The starting design is a 64-residue minibinder modelled against FlgN, a flagellar biosynthesis protein from Campylobacter.

Target sequence: MIKQYLDEAIAELEELISITNQDIQNIQKADHSSVDEHTKKKNELVRKFEKTKSQLDNELIKLAQASSGTDLASILSDEIKDRLGDLRSSLERLHKVNKEYAKSVVVVKEFYDSLLKAMMGAQNTASSYGDSKNSSLADAEKLLKLRV

Starting design: FDDFIEYYKKNSISSSSKLGIIVIKELEKLAKELKKSGGDDKDAKEKIAALLIILSYLILSDEI

The binder lays its second and third helices across a mostly helical surface. From helix 2, Lys18, Leu19 and Ile22 gather around target Ile61, while Glu26 lies near Asp71 in a target loop. Helix 3 runs from that loop past target Leu84, Arg88 and Leu91, and the binder's terminal Ile64 rests among target Val46, Phe49, Leu91 and Leu94.

All structures and outcomes here come from computation, with no affinity measured. Each candidate is built on, and compared with, the reference: the best design up to that point.

## Candidate 1

L19A, S56E and E63Q together lower predicted affinity. In helix 2, Leu19 reaches target Asp57, Leu60 and Ile61, whereas alanine reaches only Ile61. Glu56 forms a salt bridge with target Arg88, Gln63 lets go of target His95, and the binder shifts. Lost hydrophobic packing may outweigh the new charge pair, although the three effects cannot be separated.

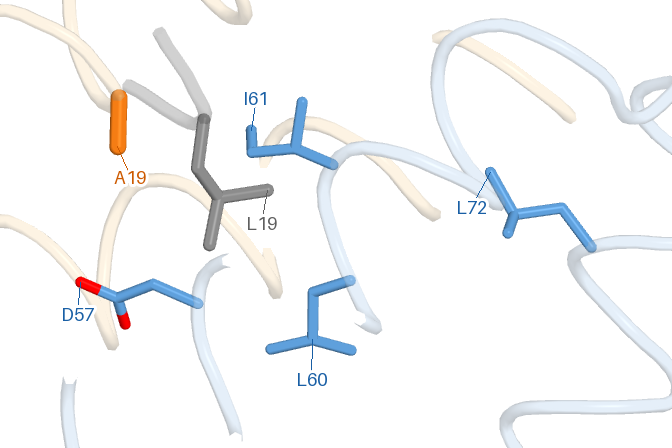
L19A is shown with the old side chain in gray, the new one in orange, and target Asp57, Leu60, Ile61 and Leu72 in blue. Throughout, dashed lines are the polar contacts of just the one model drawn; the text follows the consensus of the predictions, so the two can differ.

## Candidate 2

The combination of K47E, L60Y and E63Y is predicted to be damaging. Reversing the charge at position 47 in helix 3 removes a hydrogen bond to target Ser74 and puts an acid near target Asp71, a plausible source of repulsion. Both tyrosines keep contact with target His95, but binder Ile64 loses target Val46 and Leu91, so either end of the interface could be responsible.

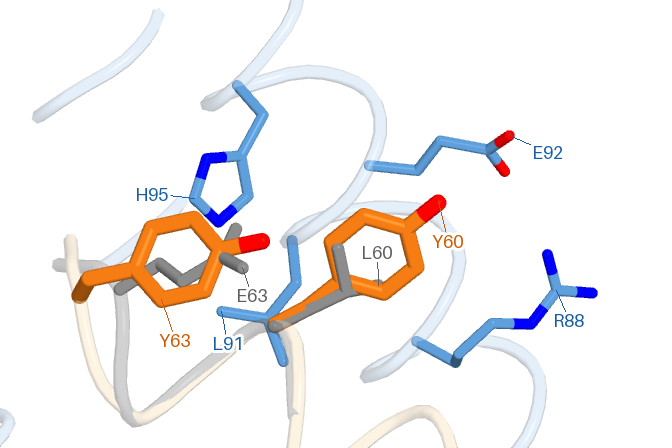
L60Y and E63Y are shown with target Arg88, Leu91, Glu92 and His95.

## Candidate 3

With L60T alone, predicted affinity is lower. Near the end of helix 3, the binder's leucine lies against target Leu91 and His95. Threonine keeps the Leu91 contact and the backbone hydrogen bond to His95 but no longer packs against that histidine, suggesting that it is too short or too polar to cover this patch.

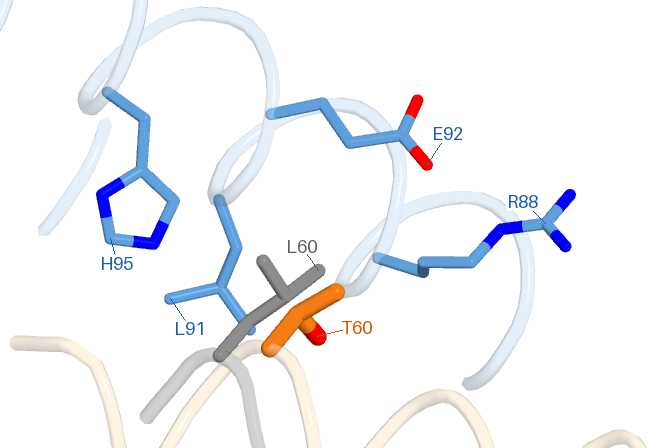
L60T is shown beside target Leu91 and His95.

## Candidate 4

I64R lowers predicted affinity sharply. The terminal isoleucine sits among target Val46, Phe49, Leu91 and Leu94, while arginine finds no stable contact. These nonpolar residues offer little to compensate for burying a charge, so the substitution probably removes a hydrophobic anchor.

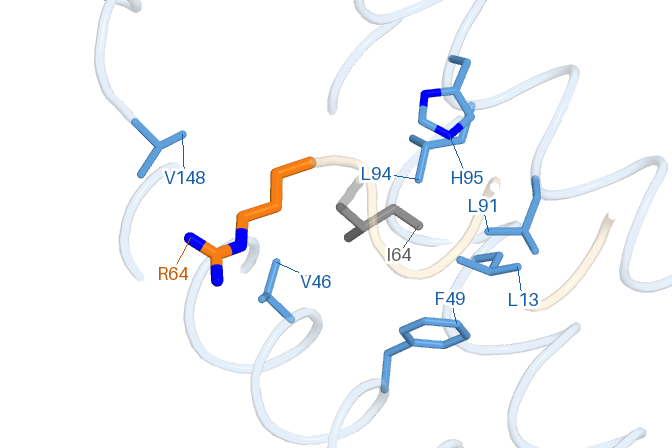
I64R is shown with surrounding target residues, including Val46, Phe49, Leu91 and Leu94.

## Candidate 5

E63N is predicted to be advantageous, and this candidate becomes the reference. In the binder's tail, glutamate rests against target His95, which the shorter, neutral asparagine only grazes. Binder Asp62 also loses its salt bridge to target Lys53, and Ile64 loses target Val46 and Leu91. These losses do not explain the improvement.

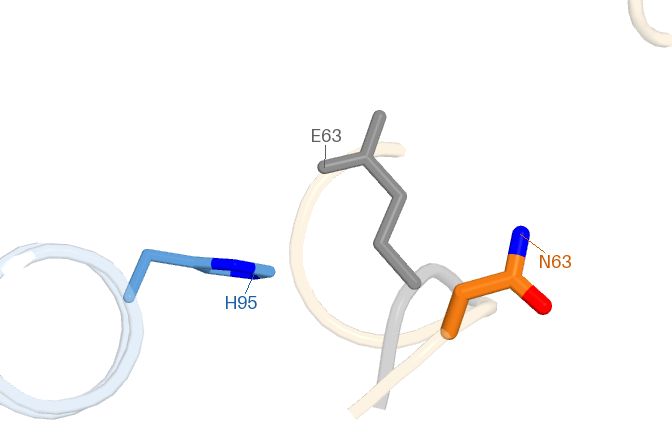
E63N is shown next to target His95.

## Candidate 6

Predicted affinity is much lower with L19A, L51F and L60Y. Ala19 retains only target Asp57, Phe51 meets target Ala64 in place of Ala73, and Tyr60 loses both the packing and the backbone hydrogen bond with target His95. The binder shifts, drawing its Lys18 and Ile22 off target Ile61. Shrinking one leucine while enlarging two others may upset how the helices sit.

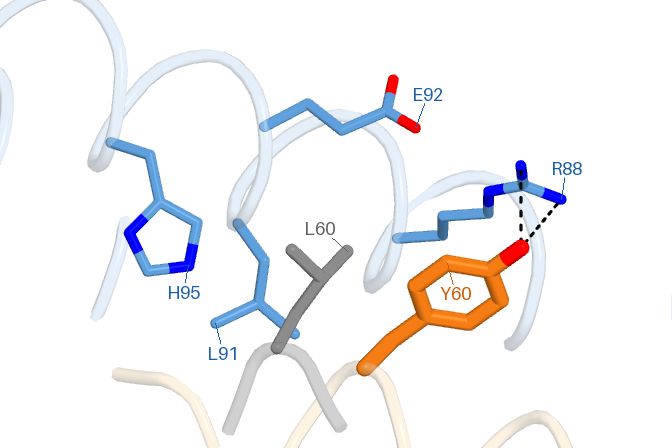
L60Y is shown with target Arg88, Leu91, Glu92 and His95.

## Candidate 7

E26Q, A50V and S56D raise predicted affinity, and all three pass into the reference. Gln26 keeps the hydrogen bond to the backbone of target Leu72 while removing a negative charge beside target Asp71. In helix 3, Val50 adds target Ala73 to alanine's contact with Lys81, and Asp56 forms a salt bridge with target Arg88, which serine simply lay against. Relieved repulsion, fuller packing and charge pairing are all plausible contributors, but none is tested alone.

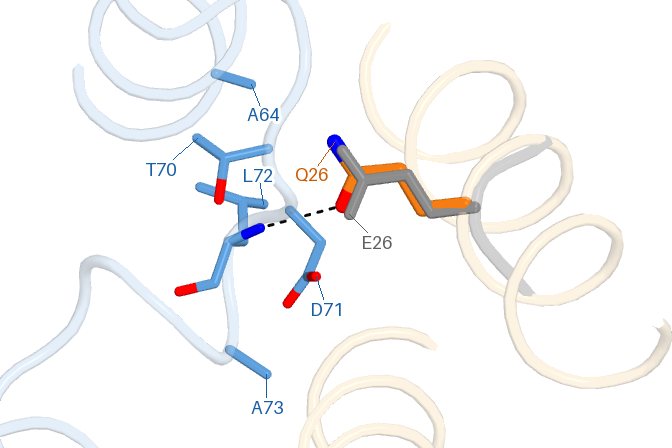
E26Q is shown near target Asp71, Leu72 and Ala73.

## Candidate 8

K47G is predicted to be tolerated, with no real gain, so the reference keeps lysine. Glycine gives up the hydrogen bond to target Ser74 and most of the contact with Ala73, while binder Leu30 settles against target Asp71. The lysine's interactions appear either to matter little or to be readily offset.

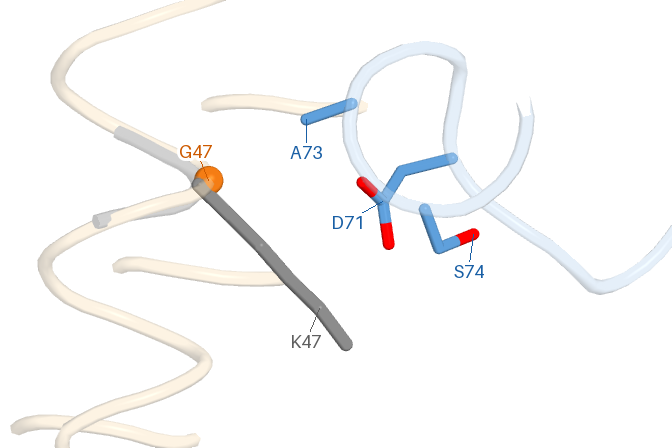
K47G is shown with target Asp71, Ala73 and Ser74.

## Candidate 9

L30T leaves predicted affinity about the same and is not carried forward. Both side chains merely brush target Asp71 from helix 2, as expected of a peripheral position. The hydrogen bond from binder Lys47 to target Ser74 disappears, again without evident cost.

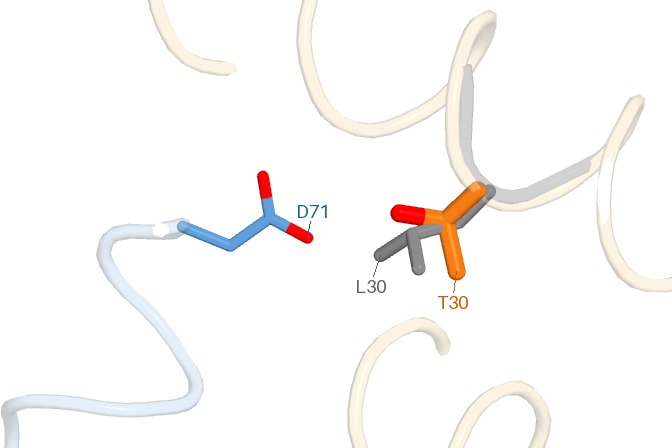
L30T is shown beside target Asp71.

## Candidate 10

I22A is predicted to be damaging. Isoleucine extends from helix 2 to target Ile61, whereas alanine makes no lasting contact with the target. The likely cost is the lost packing between two branched hydrophobic side chains, which shield each other from water.

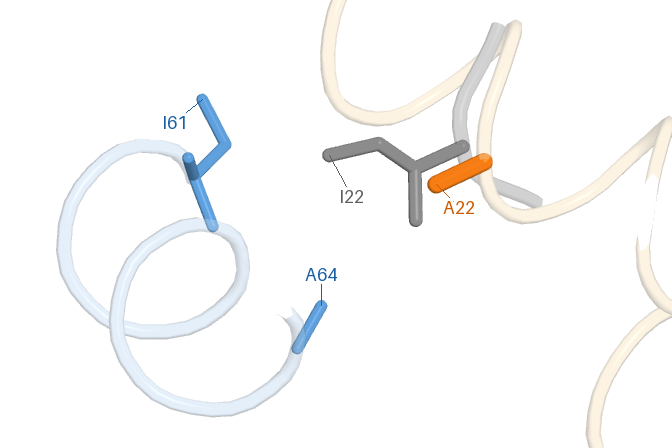
I22A is shown with target Ile61 and Ala64.

## Candidate 11

Predicted affinity is essentially unchanged by K29R, and the reference stands. Lys29 in helix 2 only skims target Gly69, while arginine forms a salt bridge with target Asp71. Charge pairs at an interface's rim compete with water, which may be why this one brings no net benefit.

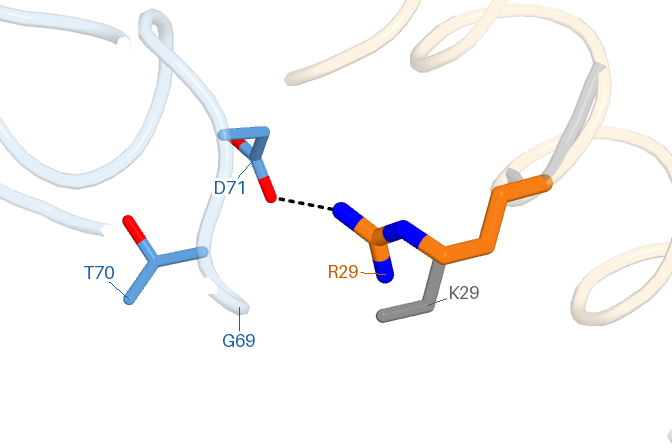
K29R is shown with target Gly69, Thr70 and Asp71.

## Candidate 12

L19F lowers predicted affinity. Phenylalanine keeps leucine's contacts with target Asp57, Leu60 and Ile61 and also reaches Leu72. However, binder Ile54 loses that same Leu72, and binder Lys18 loses Ile61. The larger, rigid ring seems to gain its contact at the expense of nearby packing.

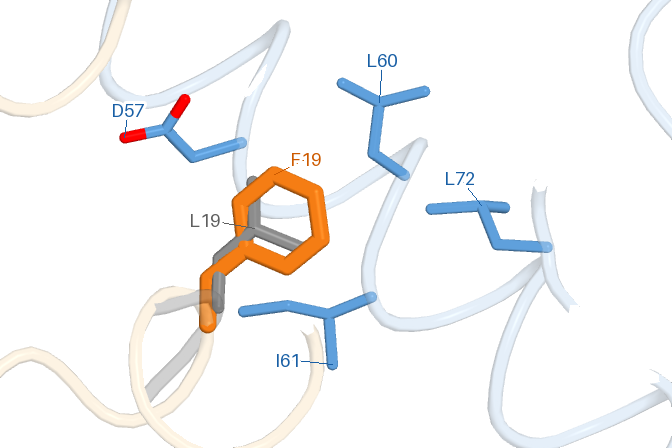
L19F is shown among target Asp57, Leu60, Ile61 and Leu72.

## Candidate 13

Together, L19A, K29T and V50L are predicted to be damaging. Leu50 extends valine's contacts to target Leu76, and Thr29 gives up only a faint touch on target Gly69. Ala19 loses target Asp57 and Leu60, making it the likeliest cause, though the other substitutions may contribute.

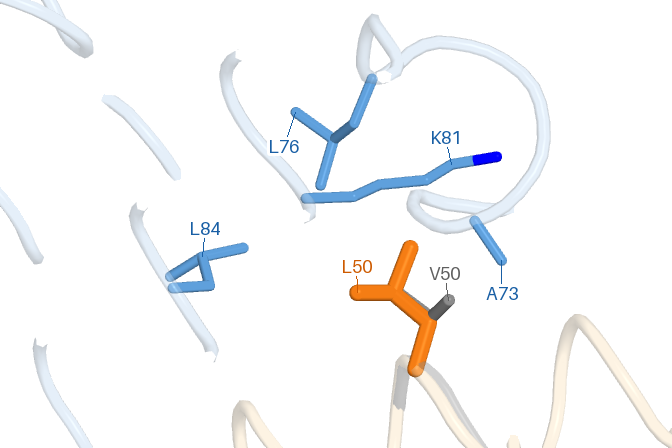
V50L is shown with target Ala73, Leu76, Lys81 and Leu84.

## Candidate 14

L19E, L60A and I64V bring a large drop in predicted affinity. Glu19 places a negative charge beside target Asp57, Ala60 scarcely reaches target Leu91 and His95, and Val64 keeps target Phe49 but trades Leu94 for Leu13. The binder shifts, and its Asp43 and Lys47 gain hydrogen bonds to the target backbone. These apparently cannot make up for charge repulsion and thinner hydrophobic packing.

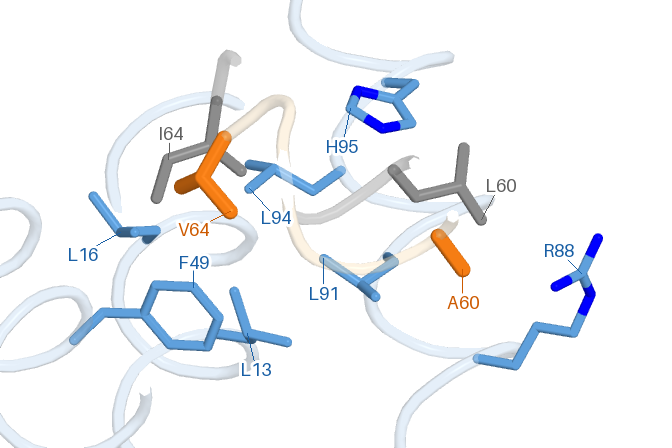
I64V and L60A are shown with target residues including Leu13, Phe49, Leu91, Leu94 and His95.

## Candidate 15

L60H is predicted to be strongly damaging. Histidine makes only glancing contact with target Arg88 and Leu91, losing leucine's close packing and the backbone hydrogen bond to target His95. Threonine preserved part of this arrangement and cost less, which supports the idea that a snug aliphatic fit matters here.

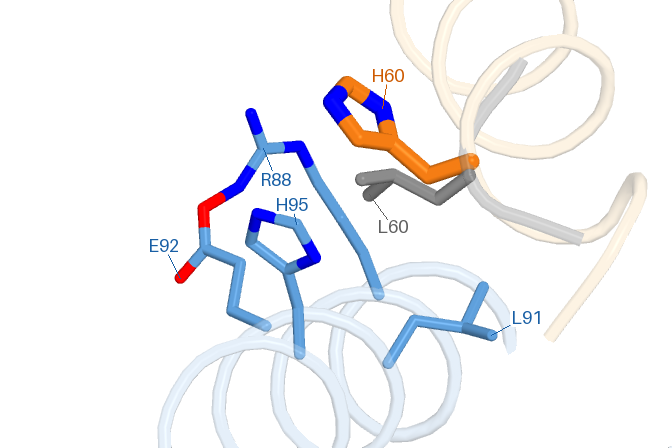
L60H is shown with target Arg88, Leu91, Glu92 and His95.

## Candidate 16

With S61E, predicted affinity is far lower. This helix 3 serine fits against target Phe49, Lys53 and Leu91 and hydrogen-bonds to the lysine. Glutamate loses that bond and the Leu91 contact, and forms no salt bridge despite the nearby positive charge. The site is probably too confined and nonpolar for a long acidic side chain.

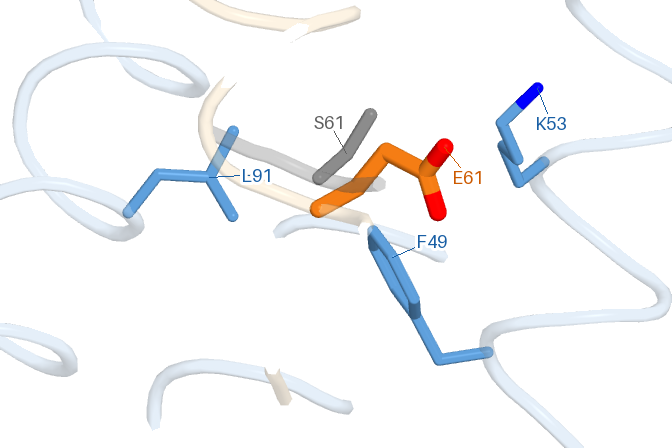
S61E is shown among target Phe49, Lys53 and Leu91.

## Candidate 17

F1M gives higher predicted affinity and joins the reference. Neither phenylalanine nor methionine makes a persistent target contact from the binder's N-terminus, so the interface contacts offer no explanation.

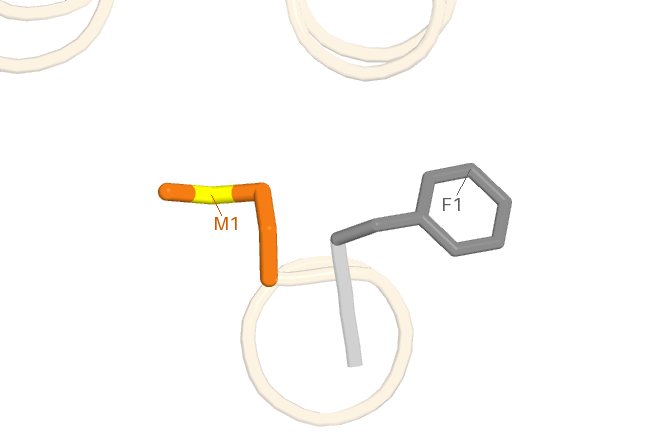
F1M is shown with no target residue close enough to be drawn.

## Candidate 18

Combining K18R, D56E and Y57F lowers predicted affinity. Arg18 still touches target Ile61. Glu56 keeps the salt bridge to target Arg88, but its extra length brings it near the like charge of target Glu92. Phe57 stays against target Leu56 and Leu87 and adds Lys53 and Leu91, yet lacks tyrosine's hydrogen bond to target Asp57. Binder Ser61 also loses its bond to target Lys53. Repulsion, lost hydrogen bonds or both could account for the decline.

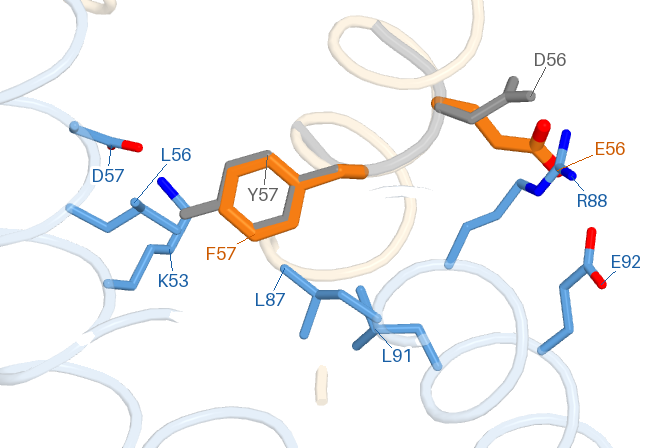
Y57F and D56E are shown with target residues including Lys53, Asp57, Arg88 and Glu92.

## Candidate 19

K18A, L60N and I64Y are predicted to be highly damaging as a set. Ala18 nearly loses target Ile61, while Asn60 leaves target His95 and only brushes Arg88 and Leu91. Tyr64 adds target Val46 and Leu91 and a hydrogen bond to Glu50, but the binder shifts and its Ile54 parts from target Leu84. The earlier single substitutions make position 60 a reasonable suspect, without settling the cause.

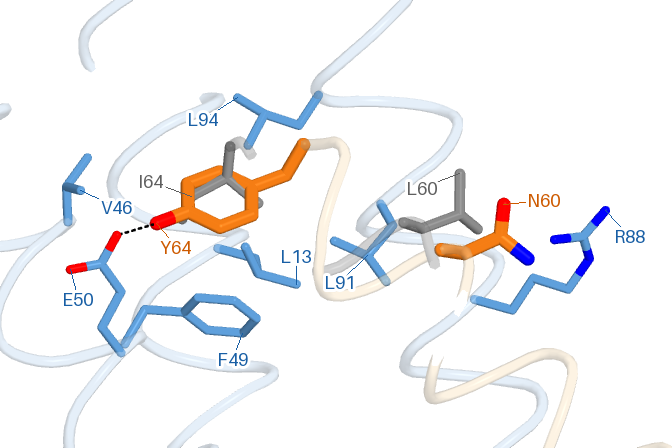
I64Y and L60N are shown with target residues including Phe49, Glu50, Arg88 and Leu91.

## The resulting design

The best design overall is candidate 17, which carries F1M, E26Q, A50V, S56D and E63N. Its predicted affinity is far higher than that of the starting design, and its interface is modelled with confidence.

Final sequence: MDDFIEYYKKNSISSSSKLGIIVIKQLEKLAKELKKSGGDDKDAKEKIAVLLIILDYLILSDNI

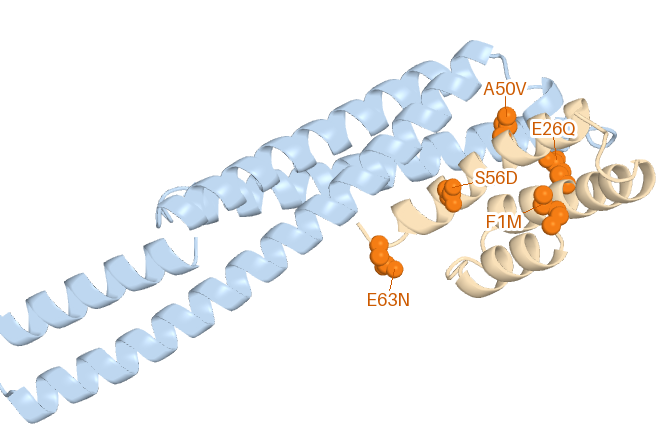
The final complex is shown with the target in pale blue, the binder in pale orange, and side chains that differ from the start as orange spheres.

## What the predictions favor

Against FlgN, the predictions favor well-fitted aliphatic side chains at two patches. Binder Leu19 and Ile22 cover the area around target Ile61, while binder Leu60 meets target Leu91 and His95, and Ile64 meets target Phe49 and Leu94. Between the patches, they favor a small serine at binder position 61, bonded to target Lys53.

Evidence from combined substitutions also supports, less firmly, a neutral Gln26 beside target Asp71, a compact Val50 against target Ala73 and Lys81, a short acidic Asp56 opposite target Arg88, and Tyr57 bonded to target Asp57. Binder Met1 and Asn63 are favored for reasons the contacts do not reveal, and positions 29, 30 and 47 tolerate the substitution tried alone at each.

In the binder, the predictions argue against trimming Ile22 to alanine, enlarging Leu19 to an aromatic ring (and probably shrinking it), replacing Leu60 with a polar residue, or introducing a long charged side chain at position 61 or 64. More tentatively, they disfavor acids placed close to target Asp57, Asp71 or Glu92.